Scientist: The target is a nuclear transport factor 2 family protein from Actinomycetota.

Target sequence: MTPQEIAEKHINAVSAGDPVLMAADYADDAILIRGSDTYFGKTEIYGYFKSVPERLGTAEVEFTNVEIKGNTIVFDWRISNSSANASGQDHLVIANGLIVKQEVFLKESDF

Starting minibinder: GIPFDDTPEARALRARHKRRVQRHLRGPALRMSQDDAVAELRRLGRRYLRRRAALLERYDRENGLLPR

Folding the sequences together gives this model.
Amino acid sequence: MTPQEIAEKHINAVSAGDPVLMAADYADDAILIRGSDTYFGKTEIYGYFKSVPERLGTAEVEFTNVEIKGNTIVFDWRISNSSANASGQDHLVIANGLIVKQEVFLKESDF
Amino acid sequence: GIPFDDTPEARALRARHKRRVQRHLRGPALRMSQDDAVAELRRLGRRYLRRRAALLERYDRENGLLPR
């Protein structure tokens, strides 16, 4: 899959709230970094995605921009359908048609 | 007994791995190509997963979940 195809599939998976689909395009040895937390391999990343519905409650993720830079996907997102003011930017690195690294940058907690 | 991930050994292994990842991100990763920096992160991750698997197998034997 191209980075653009992966981006479209990932956005759809997040919108569906389906952790299986959200993790589907990650390499078995992919790395997800969110602040001081690190999730190693598809199994831990799937576990992280299973926690997302609890953290969102009734809110939804809105993707406000998607940019492809070579083998990197950059997502800008915010929480919608609630009064919450949360937003962030994710950088995903693609290799061999799979996501191999993701780094989550929270705009509200940018140090 | 206590769950595997809550054992002192499993916690220590994960903490050491997190420190190695953070050291890489704050130094070497900034001085290499993105591809090389990601390859190193994956190598560190595979090392961690291999060591964790060995530790889990020992835990399972000690708790009677696998043959000796």

All structures and binding outcomes here are predicted, not measured.

What does L25D+V38H+R42Y do?

Colleague: It is predicted to be severely damaging, with no reliable placement on the target. Binder L25 lay against target I33, V38 against target V93, V100 and K101, and R42 formed a salt bridge with target D29. Adding polarity at greasy contacts and removing a charge pair could each hurt.

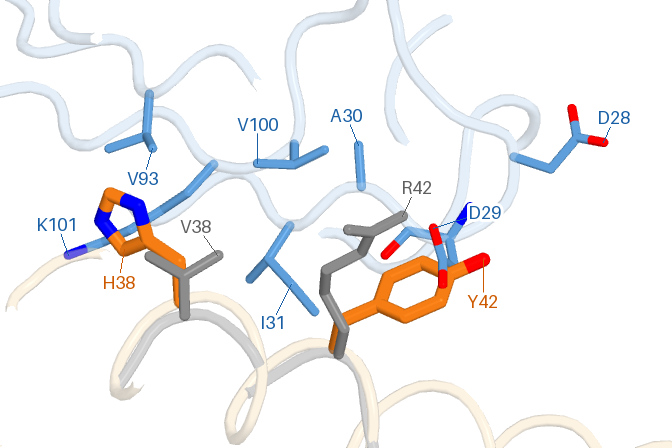
R42Y and V38H overlaid on the earlier pose near target D29, V93 and V100, with old side chains gray, new ones orange and target residues blue. The close-ups each come from a single predicted structure, whose polar contacts are dashed; the text counts only contacts that most of the models share.

Scientist: What about D35E?

Colleague: It is predicted to be tolerated, without a gain, so the starting design remains the incumbent. Binder D35, in the second helix, only grazed target N71, and the longer glutamate finds no lasting partner.

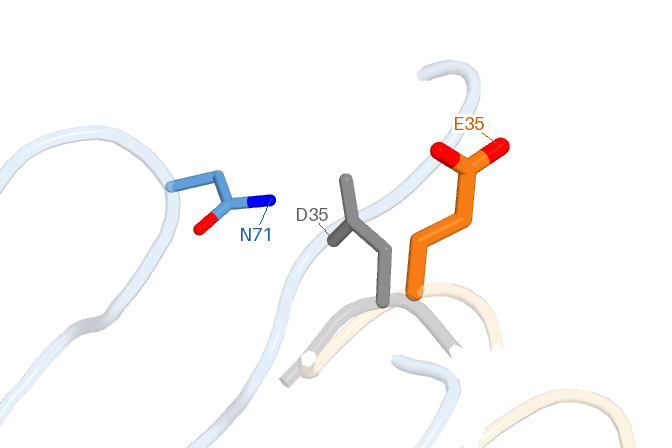
D35E beside target N71.

Scientist: And R14A+R42K?

Colleague: That pair is far less likely to bind, by the model, and its placement is uncertain. Binder R14, in the first helix, hydrogen-bonded to the target's T38 backbone and paired with its E44; alanine can do neither. Lysine at 42 stays positive but may fit target D29 less well.

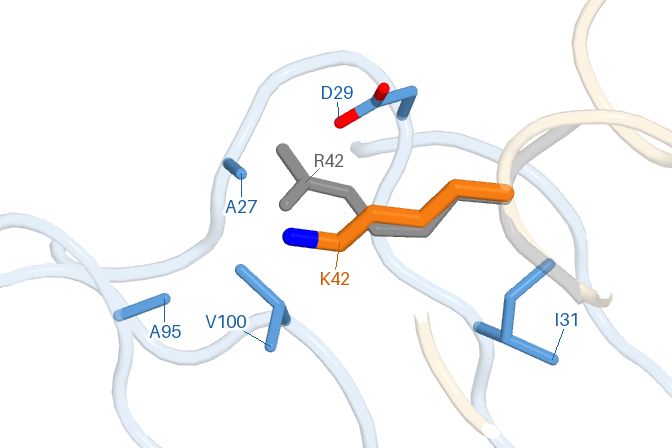
R42K overlaid on the earlier pose near target D29 and V100.

Scientist: How does D35Q+L41I fare?

Colleague: It is expected to be a stronger binder and becomes the incumbent. Binder Q35 makes no persistent contact, while I41 meets target I31 and K101, as leucine did. Elsewhere, binder R14 and K18 gain contact with target F40, and K18 bonds to the target's S36 backbone, though Q34 and V38 lose some packing. The branched isoleucine may adjust how the helices sit, but this candidate cannot separate the edits.

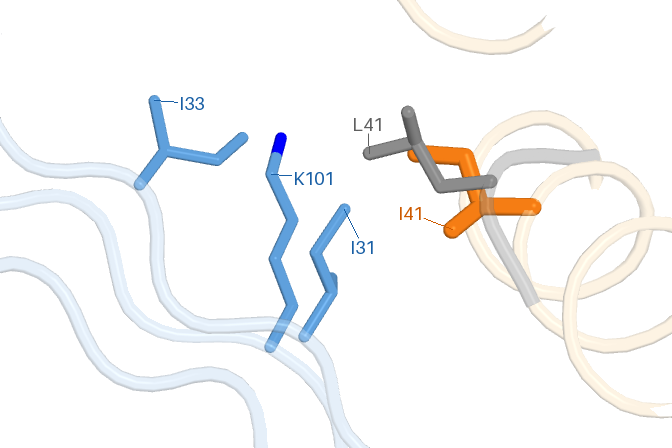
L41I beside target I31, I33 and K101.

Scientist: What happens with H17V+V21F+Q34D?

Colleague: The calculation disfavors it. Binder V17 still touches target F40, while F21 trades that ring for target I31, I33 and T38. Binder D34 loses glutamine's hydrogen bond to target T72. That loss may outweigh the new hydrophobic packing, though any of the edits could contribute.

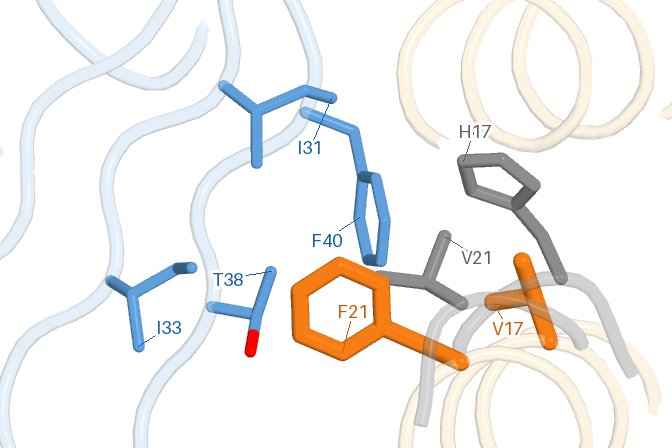
V21F and H17V near target I31, I33, T38 and F40.

Scientist: And Q34Y alone?

Colleague: A much weaker binder is expected, with no dependable pose. Binder Q34 offered target T72 a flexible amide, and a bulky, rigid ring probably cannot reproduce that hydrogen bond.

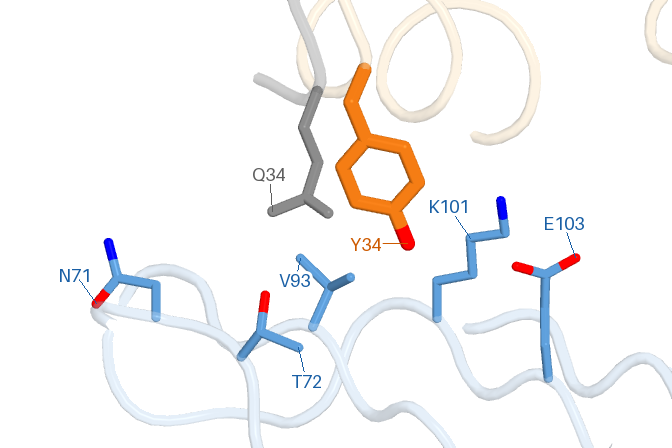
Q34Y near target N71, T72 and V93.

Scientist: What does Y48E do?

Colleague: It is predicted to be advantageous, giving a new incumbent. Binder E48 touches target F40, as tyrosine did. Binder K18 gains target T38, Q22 bonds to the target's G35 backbone, and L49 reaches target F40. Yet binder R14 loses its contacts, including the salt bridge. The interface shifts, but the contacts don't clearly explain the gain.

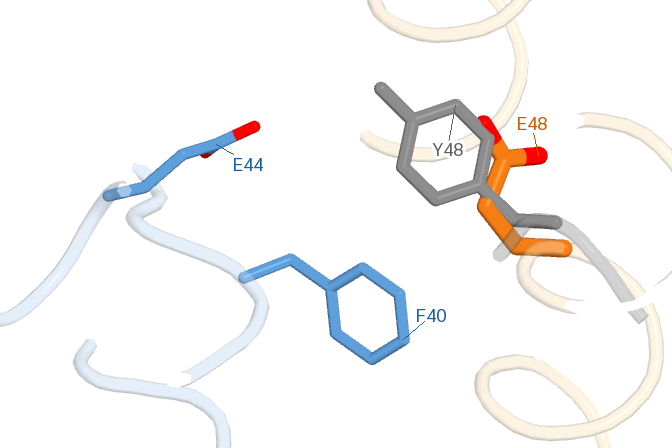
Y48E near target F40 and E44.

Scientist: What about Q34H+V38T?

Colleague: This is strongly disfavored by the calculation, which cannot settle on a pose. Histidine replaces the binder amide that bonded to target T72, and threonine puts a hydroxyl where valine met target V93. Either may suit that stretch of sheet poorly.

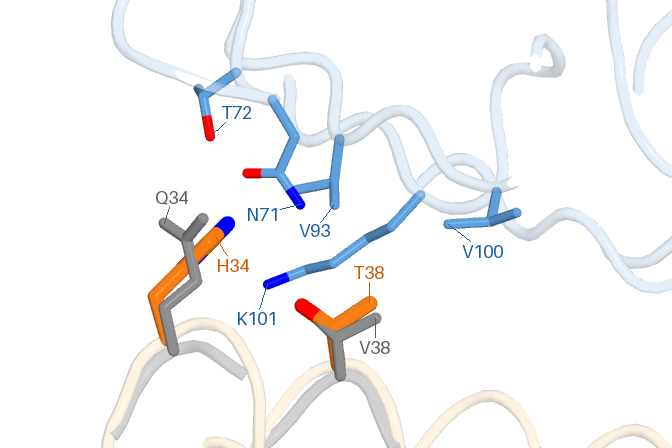
Q34H and V38T overlaid on the earlier pose near target T72, V93 and V100.

Scientist: And H17P+Q22L+Q34N?

Colleague: Binding becomes far less likely, by the model, and no convincing complex emerges. Proline may disrupt the binder's first helix where H17 met target F40. Leucine's side chain cannot keep Q22's bond to the target's G35 backbone, and asparagine may be too short to reach target T72.

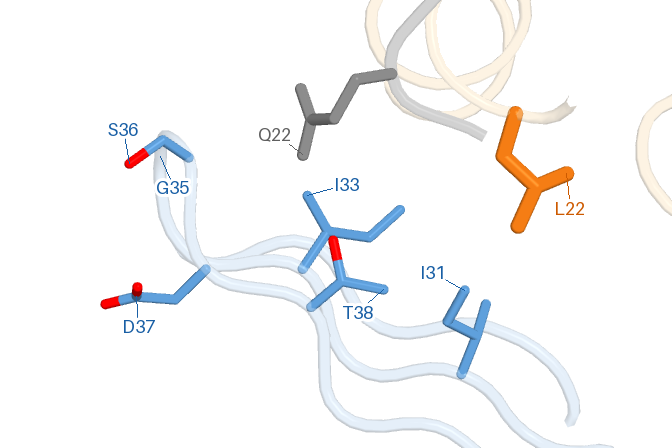
Q22L overlaid on the earlier pose near target G35, S36 and D37.

Scientist: How does G45N fare?

Colleague: It is predicted to be very damaging in this incumbent, leaving the placement unresolved. Binder G45, in the second helix, only brushed target F40. A side chain there may be hard to accommodate in the present arrangement.

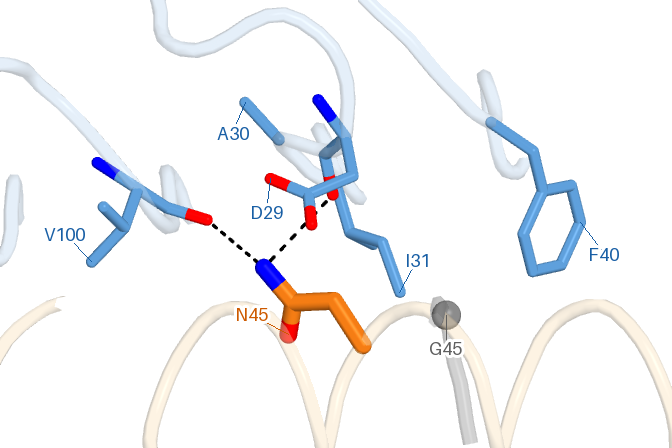
G45N near target D29, A30 and F40.

Scientist: What if I41L restores the original leucine?

Colleague: That is expected to be a much weaker binder. Leucine contacts target I31 and K101, whereas isoleucine by now only skimmed I31. However, despite some new contacts elsewhere, binder K18 and Q22 lose their bonds to the target backbone at S36 and G35. Isoleucine's value may lie in how it seats the whole binder.

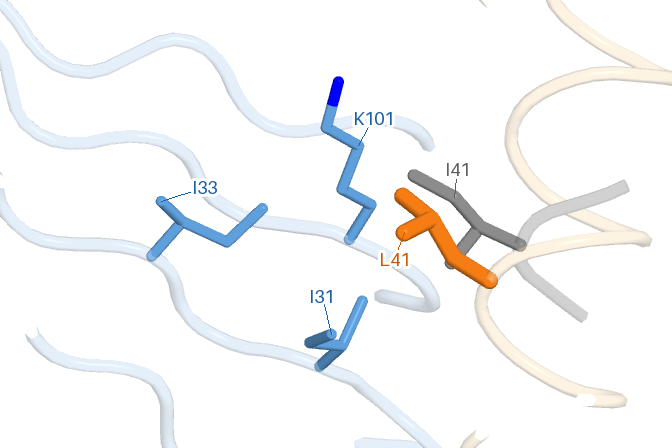
I41L beside target I31, I33 and K101.

Scientist: What about Q22D+G45N+E48Y?

Colleague: The calculation favors it, and it takes over as the incumbent. Binder N45 hydrogen-bonds to the backbone of target loop residues D29 and A30, and rests against D29 and F40. The restored Y48 lies against target F40, and binder R14 regains target T38, F40 and E44. Binder D22 gives up the bond to target G35, and K18 its bond to target S36. Since G45N alone was disfavored, its fit seems to depend on one or both accompanying edits.

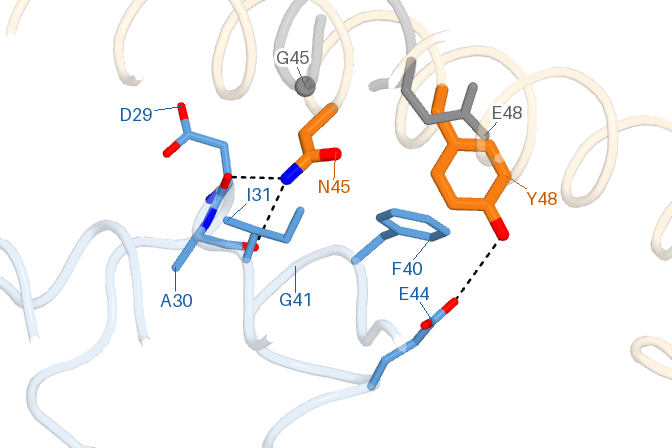
G45N and E48Y near target D29, A30, F40 and E44.

Scientist: And R46K?

Colleague: It is predicted to be highly damaging, with no trustworthy pose. Binder R46 lay against target D29 and formed a salt bridge with it. Lysine keeps the charge, so arginine's reach or its broad hydrogen-bonding tip probably matters.

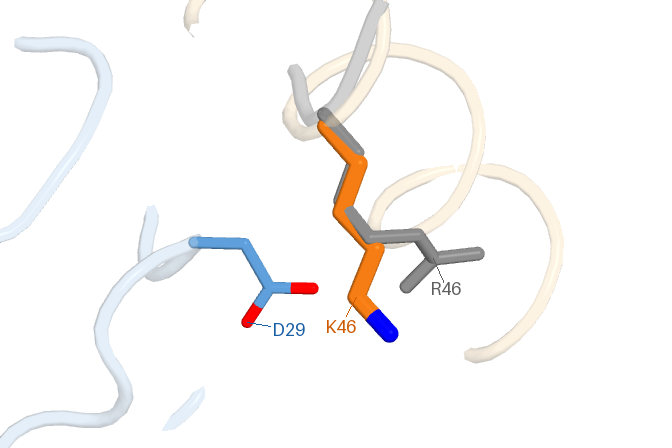
R46K beside target D29.

Scientist: What does K18Y do?

Colleague: The model finds it much less likely to bind and cannot place it reliably. Binder K18 rested against target F40. A stiff ring may not fit where the slender, flexible lysine did.

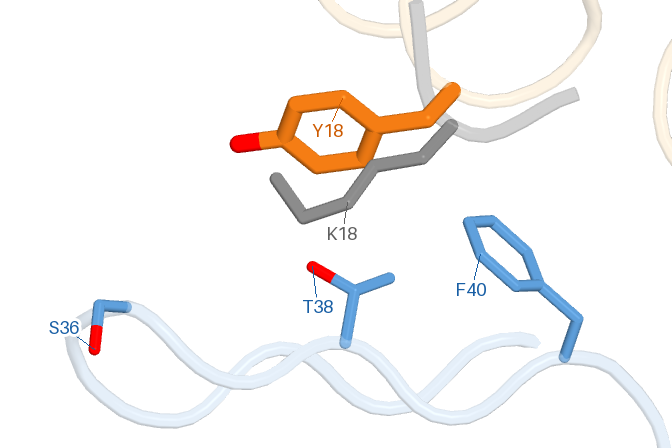
K18Y near target S36, T38 and F40.

Scientist: How about R14Y+K18T+N45V?

Colleague: It is heavily disfavored by the calculation, and it docks differently. Binder Y14 leaves target T38, F40 and E44 for H91 and F105, while T18 has no stable partner. Binder V45 moves to target I31, I33 and K101, and its side chain cannot bond to the loop backbone. The lost polar contacts probably helped set the earlier orientation.

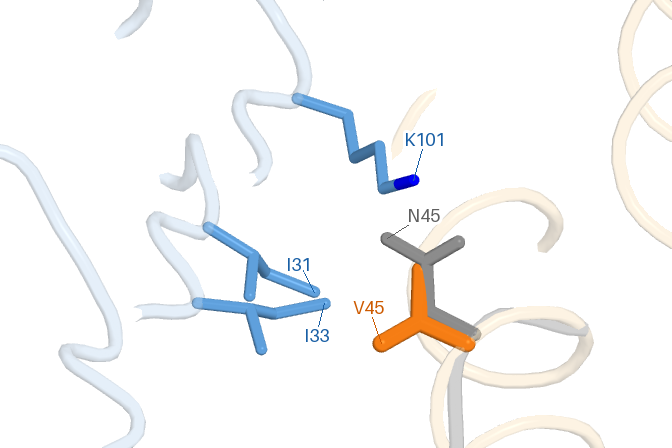
N45V near target I31, I33 and K101, with the old binder overlaid on the new pose.

Scientist: And R42K by itself?

Colleague: A far weaker binder is expected, with its position left uncertain. Binder R42 paired with target D29 while lying against D29 and V100. Lysine apparently cannot do both jobs, so this edit may also have been enough to undermine R14A+R42K.

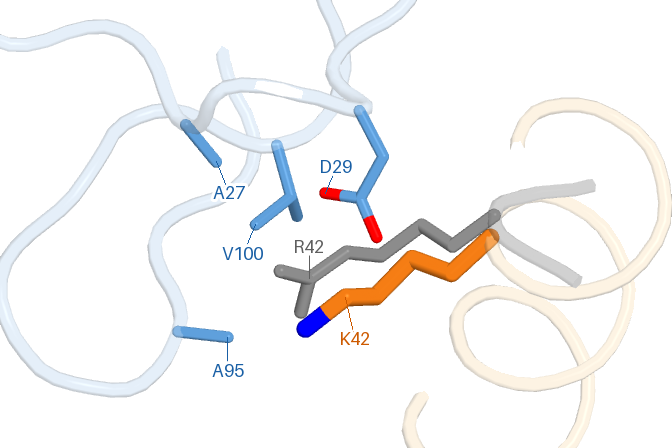
R42K near target A27, D29 and V100.

Scientist: What happens with R42H+L49E?

Colleague: The predicted damage is severe, and no credible pose remains. Histidine is shorter than arginine and mostly neutral, a poor partner for target D29. Binder L49 sat at the fringe of target D28, D29, F40 and G41, where glutamate could add repulsion from the aspartates.

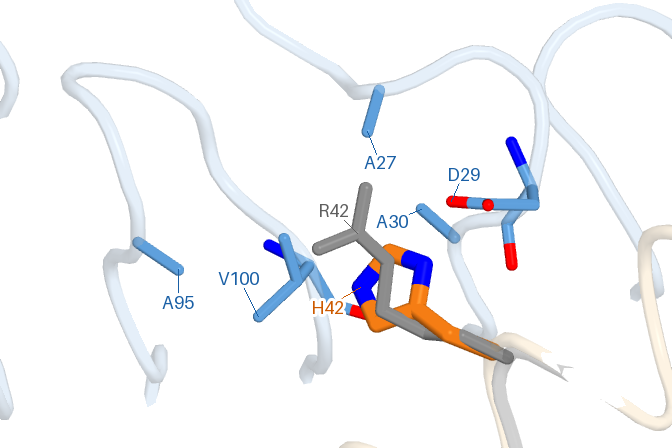
R42H overlaid on the earlier pose near target D29 and V100.

Scientist: What about H17F?

Colleague: It is less likely to bind, by the model. Binder F17 touches target F40 as histidine did, but neighboring K18 leaves that ring and bonds to the target's S36 backbone. Binder V38 also swaps target V100 for V93. The larger ring may nudge the helices into a poorer fit.

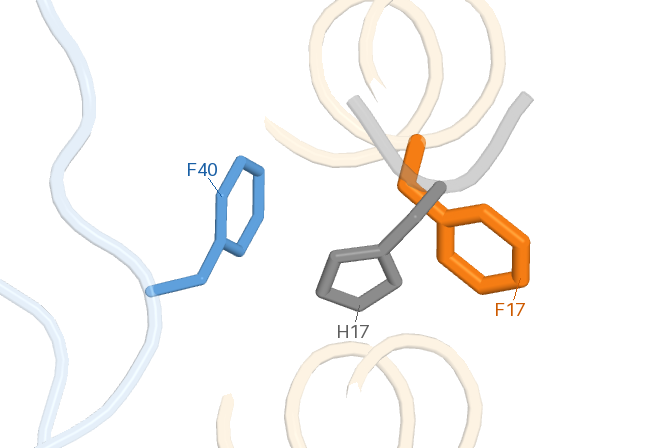
H17F beside target F40.

Scientist: And K18W?

Colleague: The calculation strongly disfavors it and offers no firm placement. Tryptophan replaces the binder lysine lying against target F40. As with tyrosine, a bulky ring may crowd the site, or the lost charge may matter.

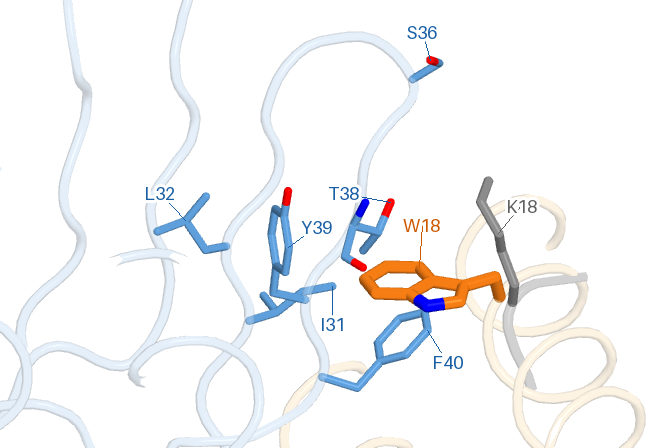
K18W overlaid on the earlier pose near target S36, T38 and F40.

Scientist: Which design comes out best overall?

Colleague: The incumbent from Q22D+G45N+E48Y. It differs from the start by Q22D+D35Q+L41I+G45N, with position 48 back to tyrosine. It is expected to be a much stronger binder than the starting design, and its interface is modelled with confidence.

Final sequence: GIPFDDTPEARALRARHKRRVDRHLRGPALRMSQQDAVAEIRRLNRRYLRRRAALLERYDRENGLLPR

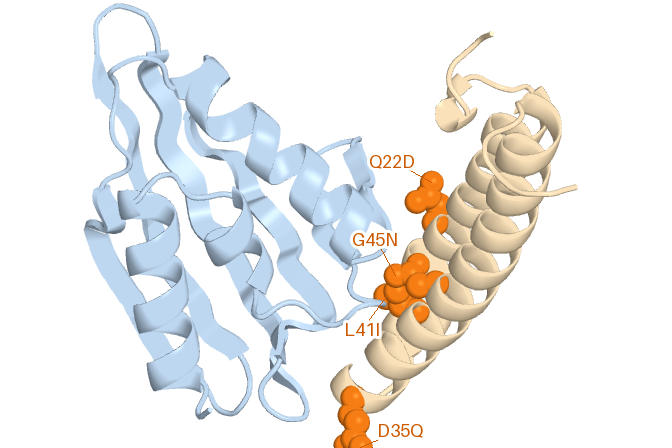
The final complex, with the target pale blue, the binder pale orange and side chains that differ from the start as orange spheres.

Scientist: So what does this target want from a binder?

Colleague: The predictions favor surrounding target D29 with arginines at binder positions 42 and 46. Even lysine is disfavored at either. Asparagine at 45 adds hydrogen bonds to the same loop, but is favored only in combination, here alongside D22 and Y48.

Target F40 is the other hub, met by binder R14, H17, K18, V21, N45 and Y48. The predictions favor keeping histidine at 17 and lysine at 18 over larger aromatic rings, while 48 can take tyrosine or glutamate, depending on context. Binder R14 also links to target T38 and E44, although one improved candidate does without those contacts.

Along the target's sheet, the favored design has aliphatic side chains: binder L25 against I33, V38 against V100 and K101, and I41 against I31, where isoleucine is preferred to leucine. Binder position 34 favors glutamine, bonding to target T72; every candidate replacing it fares worse, though only tyrosine appears alone.

The predictions argue against replacing the arginines at target D29, adding bulk to the first helix beside target F40, and assuming that an edit behaves the same way in every background.